Antibody Fv variants against a DUF2513 protein

Target, a DUF2513 domain-containing protein from Pseudomonadota: MRRDMDLLRLLLLKLEALHDEAHSIYVYEYEELLIDGYTQDQVAYHLDLAVEAGLIDTGGSGVMNGFMFRRLTWEGHDFVDAVRDDDIWKKTRQGANAAGGFSLELLKDLAKGFIRKKISEHTGVEI

Starting antibody Fv: VH: EVQLVESGAEVKKPGSSVKVSCKASGGTSKYIKISWVRQAPGQGLEWMGRIIISLGSTRYAQKFQGRVTITADESTSTAYMELSSLRSEDTAVYYCARVNTTNPSRSLAYWGQGTTVTVSS VL: QSALTQPASVSGSLGQSVTISCTGTSSDPGWLDFLSWYQQHPGKAPNLMIYDTNRASGVSNRFSGSKSGNTASLTISGLQAEDEADYYCSSLTSDFIRVFGGGTKLTVL

In silico complex, binder last:
């Protein structure tokens, strides 16, 4: 199963939107986390990758047939904040394809670059 | 404050259907997940099924599969349980309960007052 | 359905301790991940007492939960007359189907 950065982004955004209580640990049924156009196996696989990559803090050692979630980590928030805007994400993904790379670090750097360019174009301030 | 308010008591004839409502209010969770639990006189608790209101997604206990239908109206945060082909053994108190989303056990932290359904000829 | 086995009744004297057991089956590994305990007085809705091994909000520290192997236990210390009630354990199957134990009637002597 190939890593899909579109799915990873959508999952992190969904978890951010669902999290409404500080210090709470939730157990989701995978059906609660489904994304249109993706299978449950794809969702489960990418959630595991997000945990492995340090983007998600599960708050524990896991449960049977569910996904434990405490919060996005600092790194998880940093990624989501960089790629939240649909236009920024589209440009970031296109730039990564053209460069032949898909690392998390490359995607964040590209997204931050497009954000800086957008700010510069709207404000006239170089940053 | 989380509150669950159920519809009033019902007296039904065998072979008919009953539909009980459960209105949820309060709390901070994005998902409202409502279970239906019944208790016949002098008997234990029996889980019937649950719905995730925003998704319309249901799960049913095997015993009730084919006779129970759980639905929801997201705009009013209300769940409904309809039990068809009623028999005298369906005489019970029908509770709704809300899942506590702040712990890994997914406990039933909040309960309605119960709806008494009496099936008699 | 997967059974959670509880004794039908237990008794204890005022001020003593009592323990109520709940035993799952080997066919539902991980059932203890979703363990909870409920108290029910006659004519009232059930009330959550313990989730996993933690007390629910507002529950007296006389109530404690534990789990070991394939058995969960609810212990009530310093028994009071108001503890006389029915007690249920509950859990979820791997398919998120909820099951209750048969219930235990606690009599305070």
């Amino acid at each position: 199963m190939r890593r899909d950065m579109d799915l990873l982004r959508l999952l992190l955004l969904k978890l951010e939107a669902l999290h409404d209580e500080a210090h709470s640990i939730y157990v989701y049924e995978y059906e609660e986390l489904l994304i249109d156009g993706y299978t449950q196996d794809q969702v489960a696989y990418h959630l595991d990758l997000a945990v492995e990559a340090g983007l998600i803090d599960t708050g524990g050692s896991g449960v049977m047939n569910g996904f434990m979630f405490r919060r996005l980590t600092w790194e998880g928030h940093d990624f989501v904040d960089a790629v939240r805007d649909d236009d920024i994400w589209k440009k970031t993904r296109q730039g990564a394809n053209a460069a032949g790379g898909f690392s998390l670090e490359l995607l964040k750097d590209l997204a931050k670059g497009f954000i800086r360019k957008k700010i510069s174009e709207h404000t006239g301030v170089e940053i | 404050e989380v509150q669950l308010v159920e519809s009033g008591a019902e007296v039904k004839k065998p072979g008919s259907s009953v539909k009980v409502s459960c209105k949820a209010s309060g709390g901070t969770s994005k998902y409202i997940k409502i279970s239906w639990v019944r208790q016949a006189p002098g008997q234990g608790l029996e889980w019937m099924g649950r719905i995730i209101i925003s998704l319309g997604s249901t799960r049913y206990a095997q015993k009730f599969q084919g006779r129970v239908t759980i639905t929801a109206d997201e705009s009013t945060s209300t769940a409904y349980m309809e039990l068809s082909s009623l028999r005298s053994e369906d005489t019970a108190v029908y509770y709704c309960a809300r899942v506590n989303t702040t712990n890994p056990s997914r406990s039933l932290a909040y309960w309605g007052q119960g709806t008494t359904v009496t099936v008699s000829s | 359905q997967s059974a959670l086995t509880q004794p039908a009744s237990v008794s204890g004297s005022l001020g003593q301790s009592v323990t109520i057991s709940c035993t799952g089956t080997s066919s539902d590994p991980g059932w203890l991940d979703f363990l909870s305990w409920y108290q029910q007085h006659p004519g009232k809705a059930p009330n959550l007492m313990i989730y996993d091994t933690n007390r629910a909000s507002g529950v007296s520290n006389r109530f404690s939960g534990s789990k070991s192997g394939n058995t969960a236990s609810l212990t009530i210390s310093g028994l009071q007359a108001e503890d006389e009630a029915d007690y249920y354990c509950s859990s979820l199957t791997s398919d998120f189907i909820r099951v209750f134990g048969g219930g235990t009637k606690l009599t305070v002597l």

The site is an acidic stretch of the target from A17 to E32, plus residues from V63 to M68. A loop bearing D20 and E21 leads into the strand Y26, V27, Y28, followed by E29 and the helical E31 and E32. The heavy chain faces this stretch, while the light chain lies mainly against the target's V63 to N65 loop.

Antibody residues are marked heavy or light and numbered sequentially along each chain. Each mutant is made from, and compared with, the best design so far, called the template. All structures and binding effects here are computed, not measured.

1. What does heavy R50→N do to predicted affinity? It reduces it. In the template, this CDR-H2 arginine forms salt bridges with target E29 and E31. Asparagine is shorter and neutral, so it probably cannot replace that pairing, though the mutant's placement is too uncertain to show its contacts. The template stays.

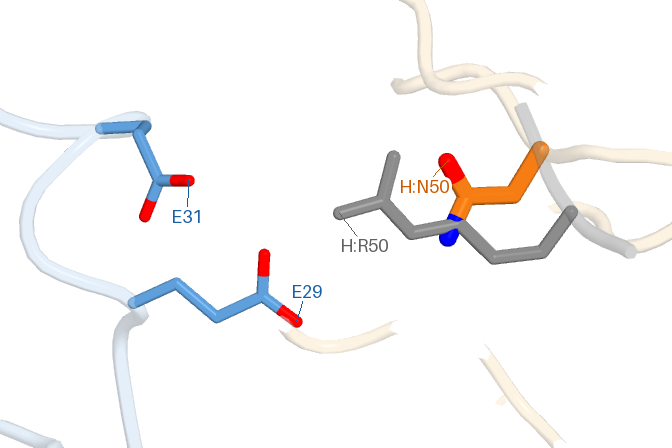
Heavy R50→N, with the old side chain in gray, the new one in orange, and target E29 and E31 in blue. Each close-up shows one of several predicted models, with close polar atoms joined by dashes; some don't hold up in repeat predictions, and the text doesn't count them.

2. Would I regret ordering heavy S29→K, Y31→R, T101→I and T102→I together? Not really; predicted binding is about the same. In CDR-H1, heavy Y31 lies against target L18, Y28 and E32, hydrogen-bonding to the E32 backbone. Arginine instead pairs with target D20, bonds to the L18 backbone and rests on Y26 and Y28. Heavy K29 loses serine's faint contact with target D20. In CDR-H3, where both threonines only graze the surface, heavy I101 bonds backbone to backbone with target V27, and heavy I102 meets target S24 and Y26. Losses elsewhere, including heavy R106's salt bridge to target E29, may offset these gains. None of the mutations is kept.

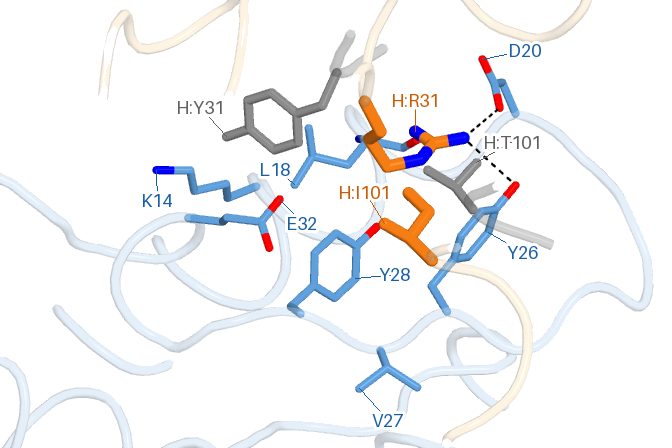
Heavy Y31→R and T101→I, with target L18, D20, Y26, V27, Y28 and E32.

3. Can the heavy R50→Y mutant out-bind the template? No, it is predicted to fall far short. It has no reliable modelled position, whereas arginine pairs with target E29 and E31. Tyrosine is large and can donate a hydrogen bond but, like asparagine, is uncharged, which suggests that these glutamates call for a positive partner. Arginine stays.

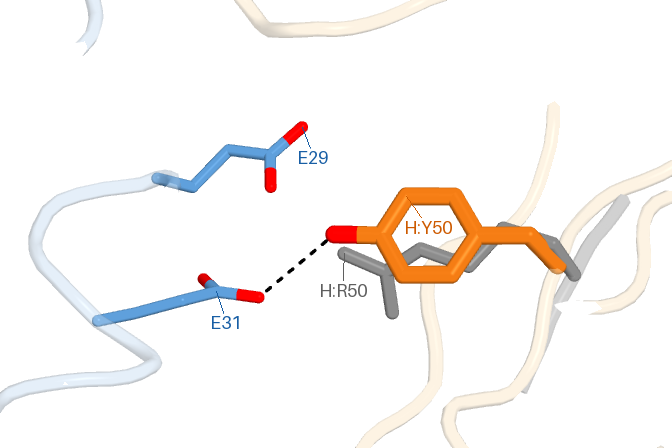
Heavy R50→Y, with target E29 and E31.

4. What is the expected effect of light P29→V on binding? Essentially none. The CDR-L1 proline rests on target M64, while valine finds no lasting contact, and heavy R106 loses its salt bridge to target E29. The contacts do not explain why these losses cost so little. The template is unchanged.

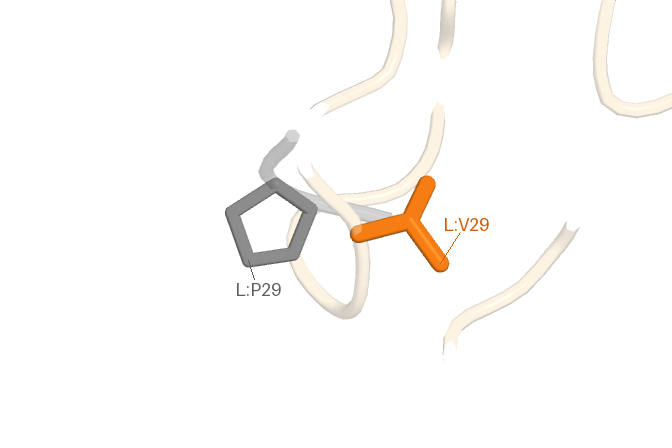
Light P29→V, with the old binder laid onto the new pose and no target residue near enough to draw.

5. What do heavy T28→S, K33→I, N100→G and T102→S do to predicted affinity? They raise it. Where the threonines only brush the target, heavy S28 now sits against target E21 and heavy S102 hydrogen-bonds to the backbone of target H23. Heavy position 100 has no steady contact before or after. Heavy I33 gives up lysine's salt bridges to target E29 and E32, and heavy R50 trades target E31 for E32. Smaller side chains may let the loops settle closer, but no single mutation can be credited. This mutant becomes the template.

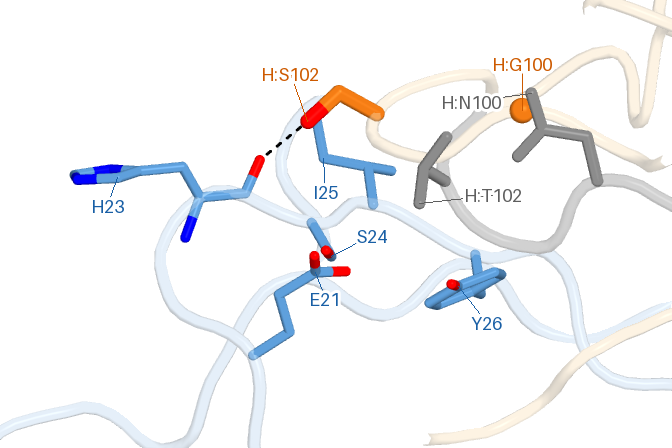
Heavy T102→S and N100→G, with target E21, H23, S24, I25 and Y26.

6. Is heavy R106→G something I'd regret ordering? Probably; predicted binding gets far worse. This CDR-H3 arginine lies against target V27, hydrogen-bonds to its backbone and pairs with target E29. Glycine has no side chain to do that work and may also loosen the loop. The mutant cannot be placed with confidence and is set aside.

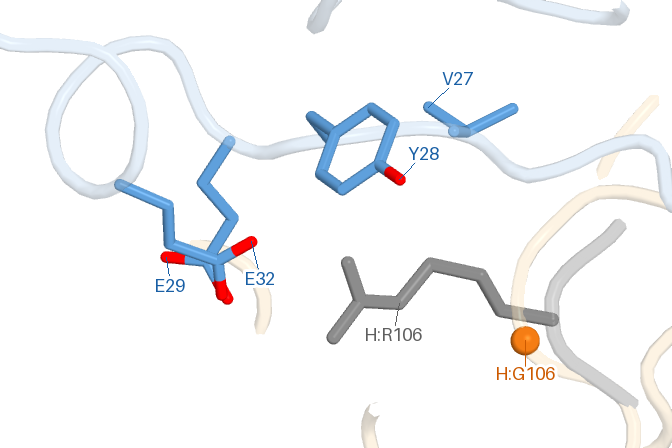
Heavy R106→G laid onto the earlier design's pose, with target V27, Y28, E29 and E32.

7. Can the heavy T101→E mutant out-bind the template? No, they roughly tie in the prediction. Threonine here packs against target E21 and Y26, whereas glutamate brings a like charge close to E21. New packing of heavy S102 on target S24 and heavy R106 on target E29 may compensate, although that arginine loses its bond to the target V27 backbone. Threonine stays.

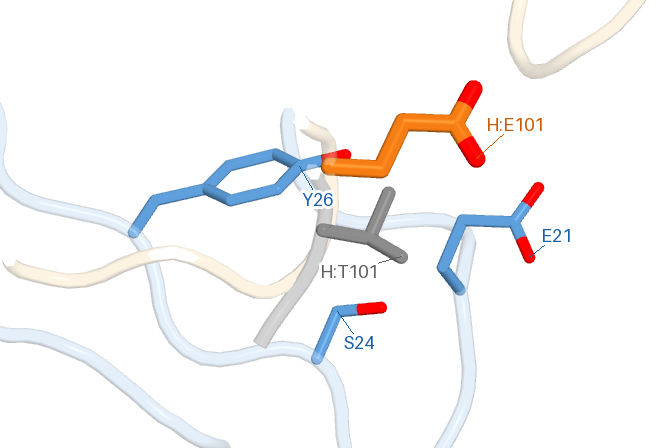
Heavy T101→E, with target E21, S24 and Y26.

8. What is the expected effect of heavy K30→P and N103→T with light D28→Y and F34→W? They are expected to diminish binding. Heavy P30 loses lysine's contact with target D20, and heavy position 103 merely shifts a glancing touch from target I25 to Y26. Light Y28 bonds to the backbone of target M64, where aspartate skimmed N65. Light W34 keeps phenylalanine's packing on target V27 and V63 but not N65. Elsewhere, heavy S28 and R50 lose target E21 and E32, respectively. The cost cannot be assigned to one mutation, and the template stands.

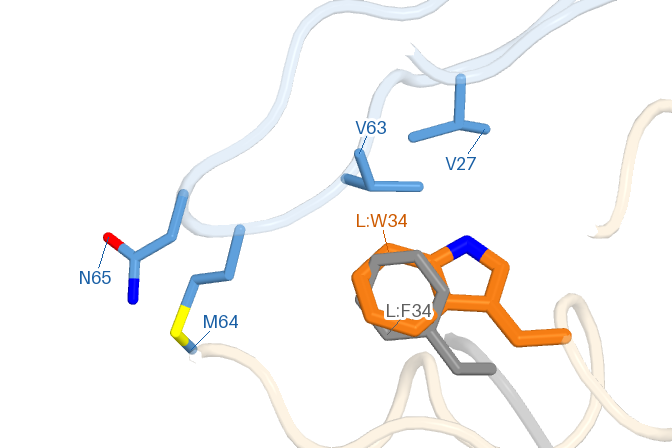
Light F34→W, with target V27, V63, M64 and N65.

9. What does heavy L55→I do to predicted affinity? It raises it greatly. Leucine at this CDR-H2 position makes no consistent contact, but isoleucine nestles against target E31 and E32. Branching nearer the backbone probably fits it to the carbon portions of these glutamates. Heavy Y31 also exchanges a hydrogen bond to target E32 for one to the V27 backbone, and heavy K30 regains target L18, while heavy R50 loses E32. This mutant becomes the template.

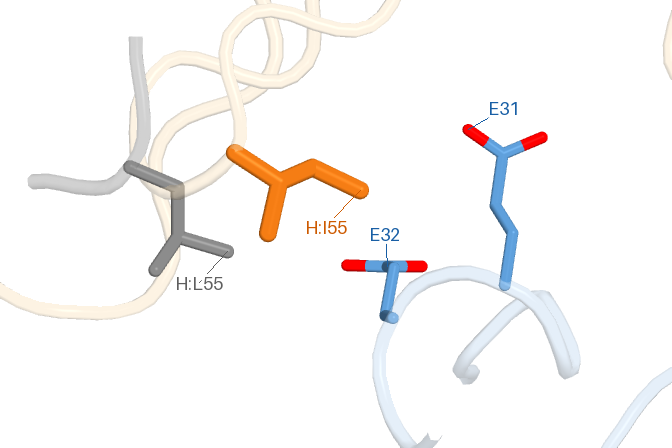
Heavy L55→I, with target E31 and E32.

10. Would I regret ordering heavy R50→N on this template? Probably; computed binding gets far worse. Arginine here pairs with target E29 alone, yet without it the modelled complex is again uncertain. The packing gained at heavy I55 apparently cannot substitute for this charge. Arginine is retained.

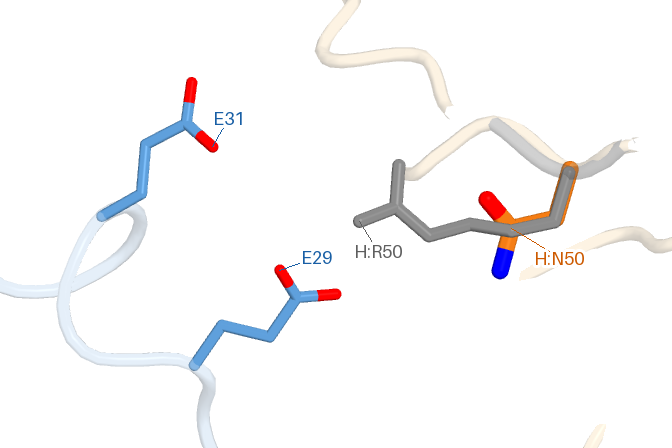
Heavy R50→N, with target E29 and E31.

11. Can the heavy I55→E mutant out-bind the template? No, it is predicted to fall far short. Isoleucine's packing against target E31 and E32 disappears, and glutamate only grazes target L18, plausibly repelled by the acidic helix. Heavy K30 also loses target L18, and heavy Y31 loses target V27. Isoleucine stays.

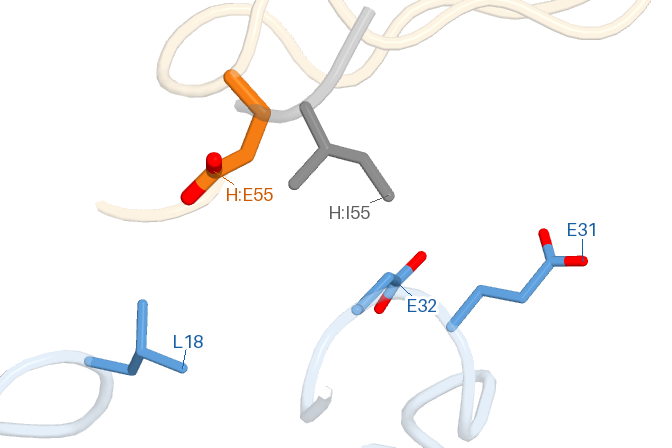
Heavy I55→E, with target L18, E31 and E32.

12. What is the expected effect of heavy Y31→R, S57→D and R106→G with light W31→D? They are expected to diminish binding sharply. In the template, heavy Y31 lies along target Y26 to Y28, heavy S57 hydrogen-bonds to target E31, and heavy R106 engages target V27, E29 and E32. Light W31 has no regular partner. The mutant's own contacts are too uncertain to read. Heavy R106→G was very costly alone, and aspartate beside target E31 may add repulsion, but the effects cannot be separated. Nothing is carried forward.

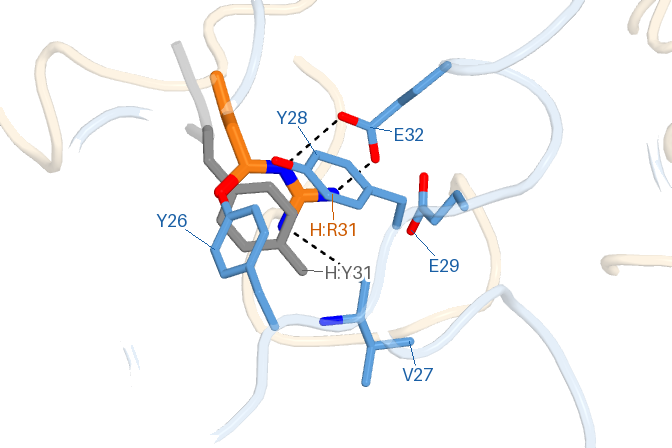
Heavy Y31→R, with target Y26, V27, Y28, E29 and E32.

13. What does heavy Y31→R alone do to predicted affinity? It raises it. Arginine gives up tyrosine's contacts with target V27 but keeps Y26 and Y28. It adds packing on target H19, a salt bridge to E21, and hydrogen bonds to S24, Y28 and the L18 backbone. Its long stem and charged tip seem to suit aromatic residues beside an acidic loop. Heavy S29 also gains target D20, and heavy N103 and P104 gain target I25. In mutants 2 and 12, companion mutations or a different template may have masked the benefit. This mutant becomes the template.

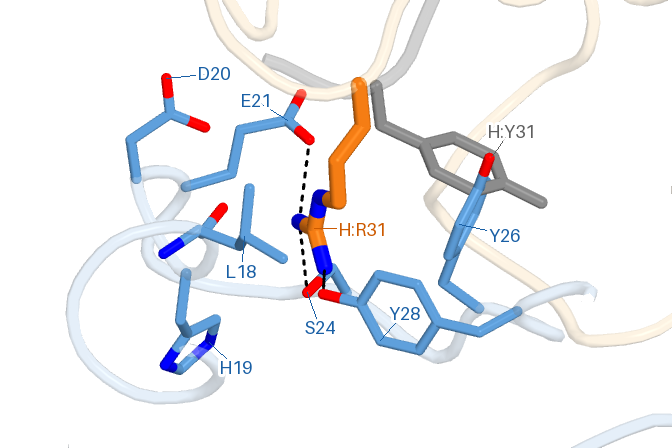
Heavy Y31→R, with target L18, H19, D20, E21, S24, Y26 and Y28.

14. Is heavy R106→L something I'd regret ordering? Probably; predicted binding gets worse. Leucine preserves the packing on target V27, but not the hydrogen bond to its backbone or the salt bridges to target E29 and E32. Heavy R31 picks up target V27 and E32, while heavy S28 and S29 lose contacts with the acidic loop. The penalty is milder than glycine's on an earlier template, suggesting that both packing and charge contribute. Arginine stays.

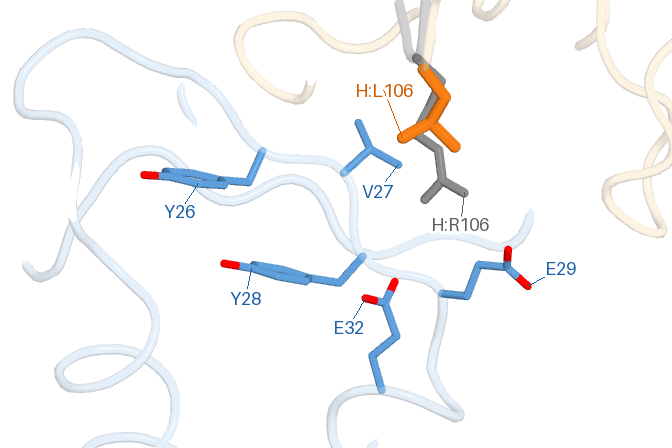
Heavy R106→L, with target Y26, V27, Y28, E29 and E32.

The best design is mutant 13, predicted to bind far better than the start. It carries heavy T28→S, Y31→R, K33→I, L55→I, N100→G and T102→S, with the light chain unchanged.

Its sequence: VH: EVQLVESGAEVKKPGSSVKVSCKASGGSSKRIIISWVRQAPGQGLEWMGRIIISIGSTRYAQKFQGRVTITADESTSTAYMELSSLRSEDTAVYYCARVGTSNPSRSLAYWGQGTTVTVSS VL: QSALTQPASVSGSLGQSVTISCTGTSSDPGWLDFLSWYQQHPGKAPNLMIYDTNRASGVSNRFSGSKSGNTASLTISGLQAEDEADYYCSSLTSDFIRVFGGGTKLTVL

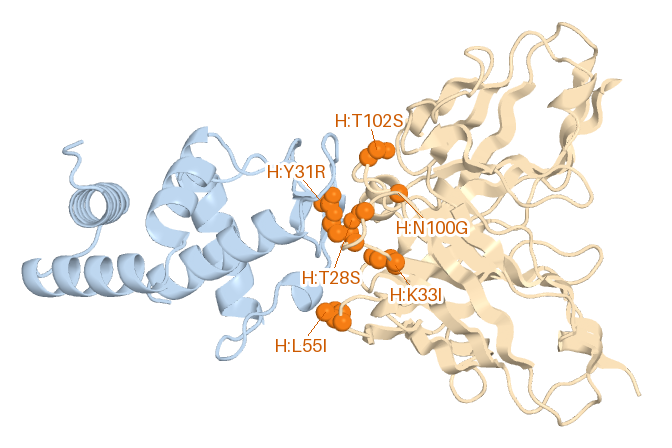
The whole final complex, with the target in pale blue, the binder in pale orange, and side chains that differ from the start as orange spheres.

Against this target, the predictions favor well-placed arginines: heavy R50 at target E29 and E31, heavy R106 across target V27, E29 and E32, and heavy R31 between target E21 and the strand's tyrosines. At heavy 55 they strongly favor isoleucine, packed against the helix, over leucine or glutamate. Small residues at heavy 28, 100 and 102, with isoleucine at 33, are favored as a set, so not every salt bridge has to be preserved.

Heavy I52, S57 and R59 also meet the target's glutamates, and light F34 and F96 cover target V27 and its surroundings, though none is tested alone. Light P29→V and heavy T101→E are tolerated without gain. The predictions argue against neutral replacements at heavy 50 or 106, against an acidic side chain at heavy 55, and against the combined mutations of mutant 8.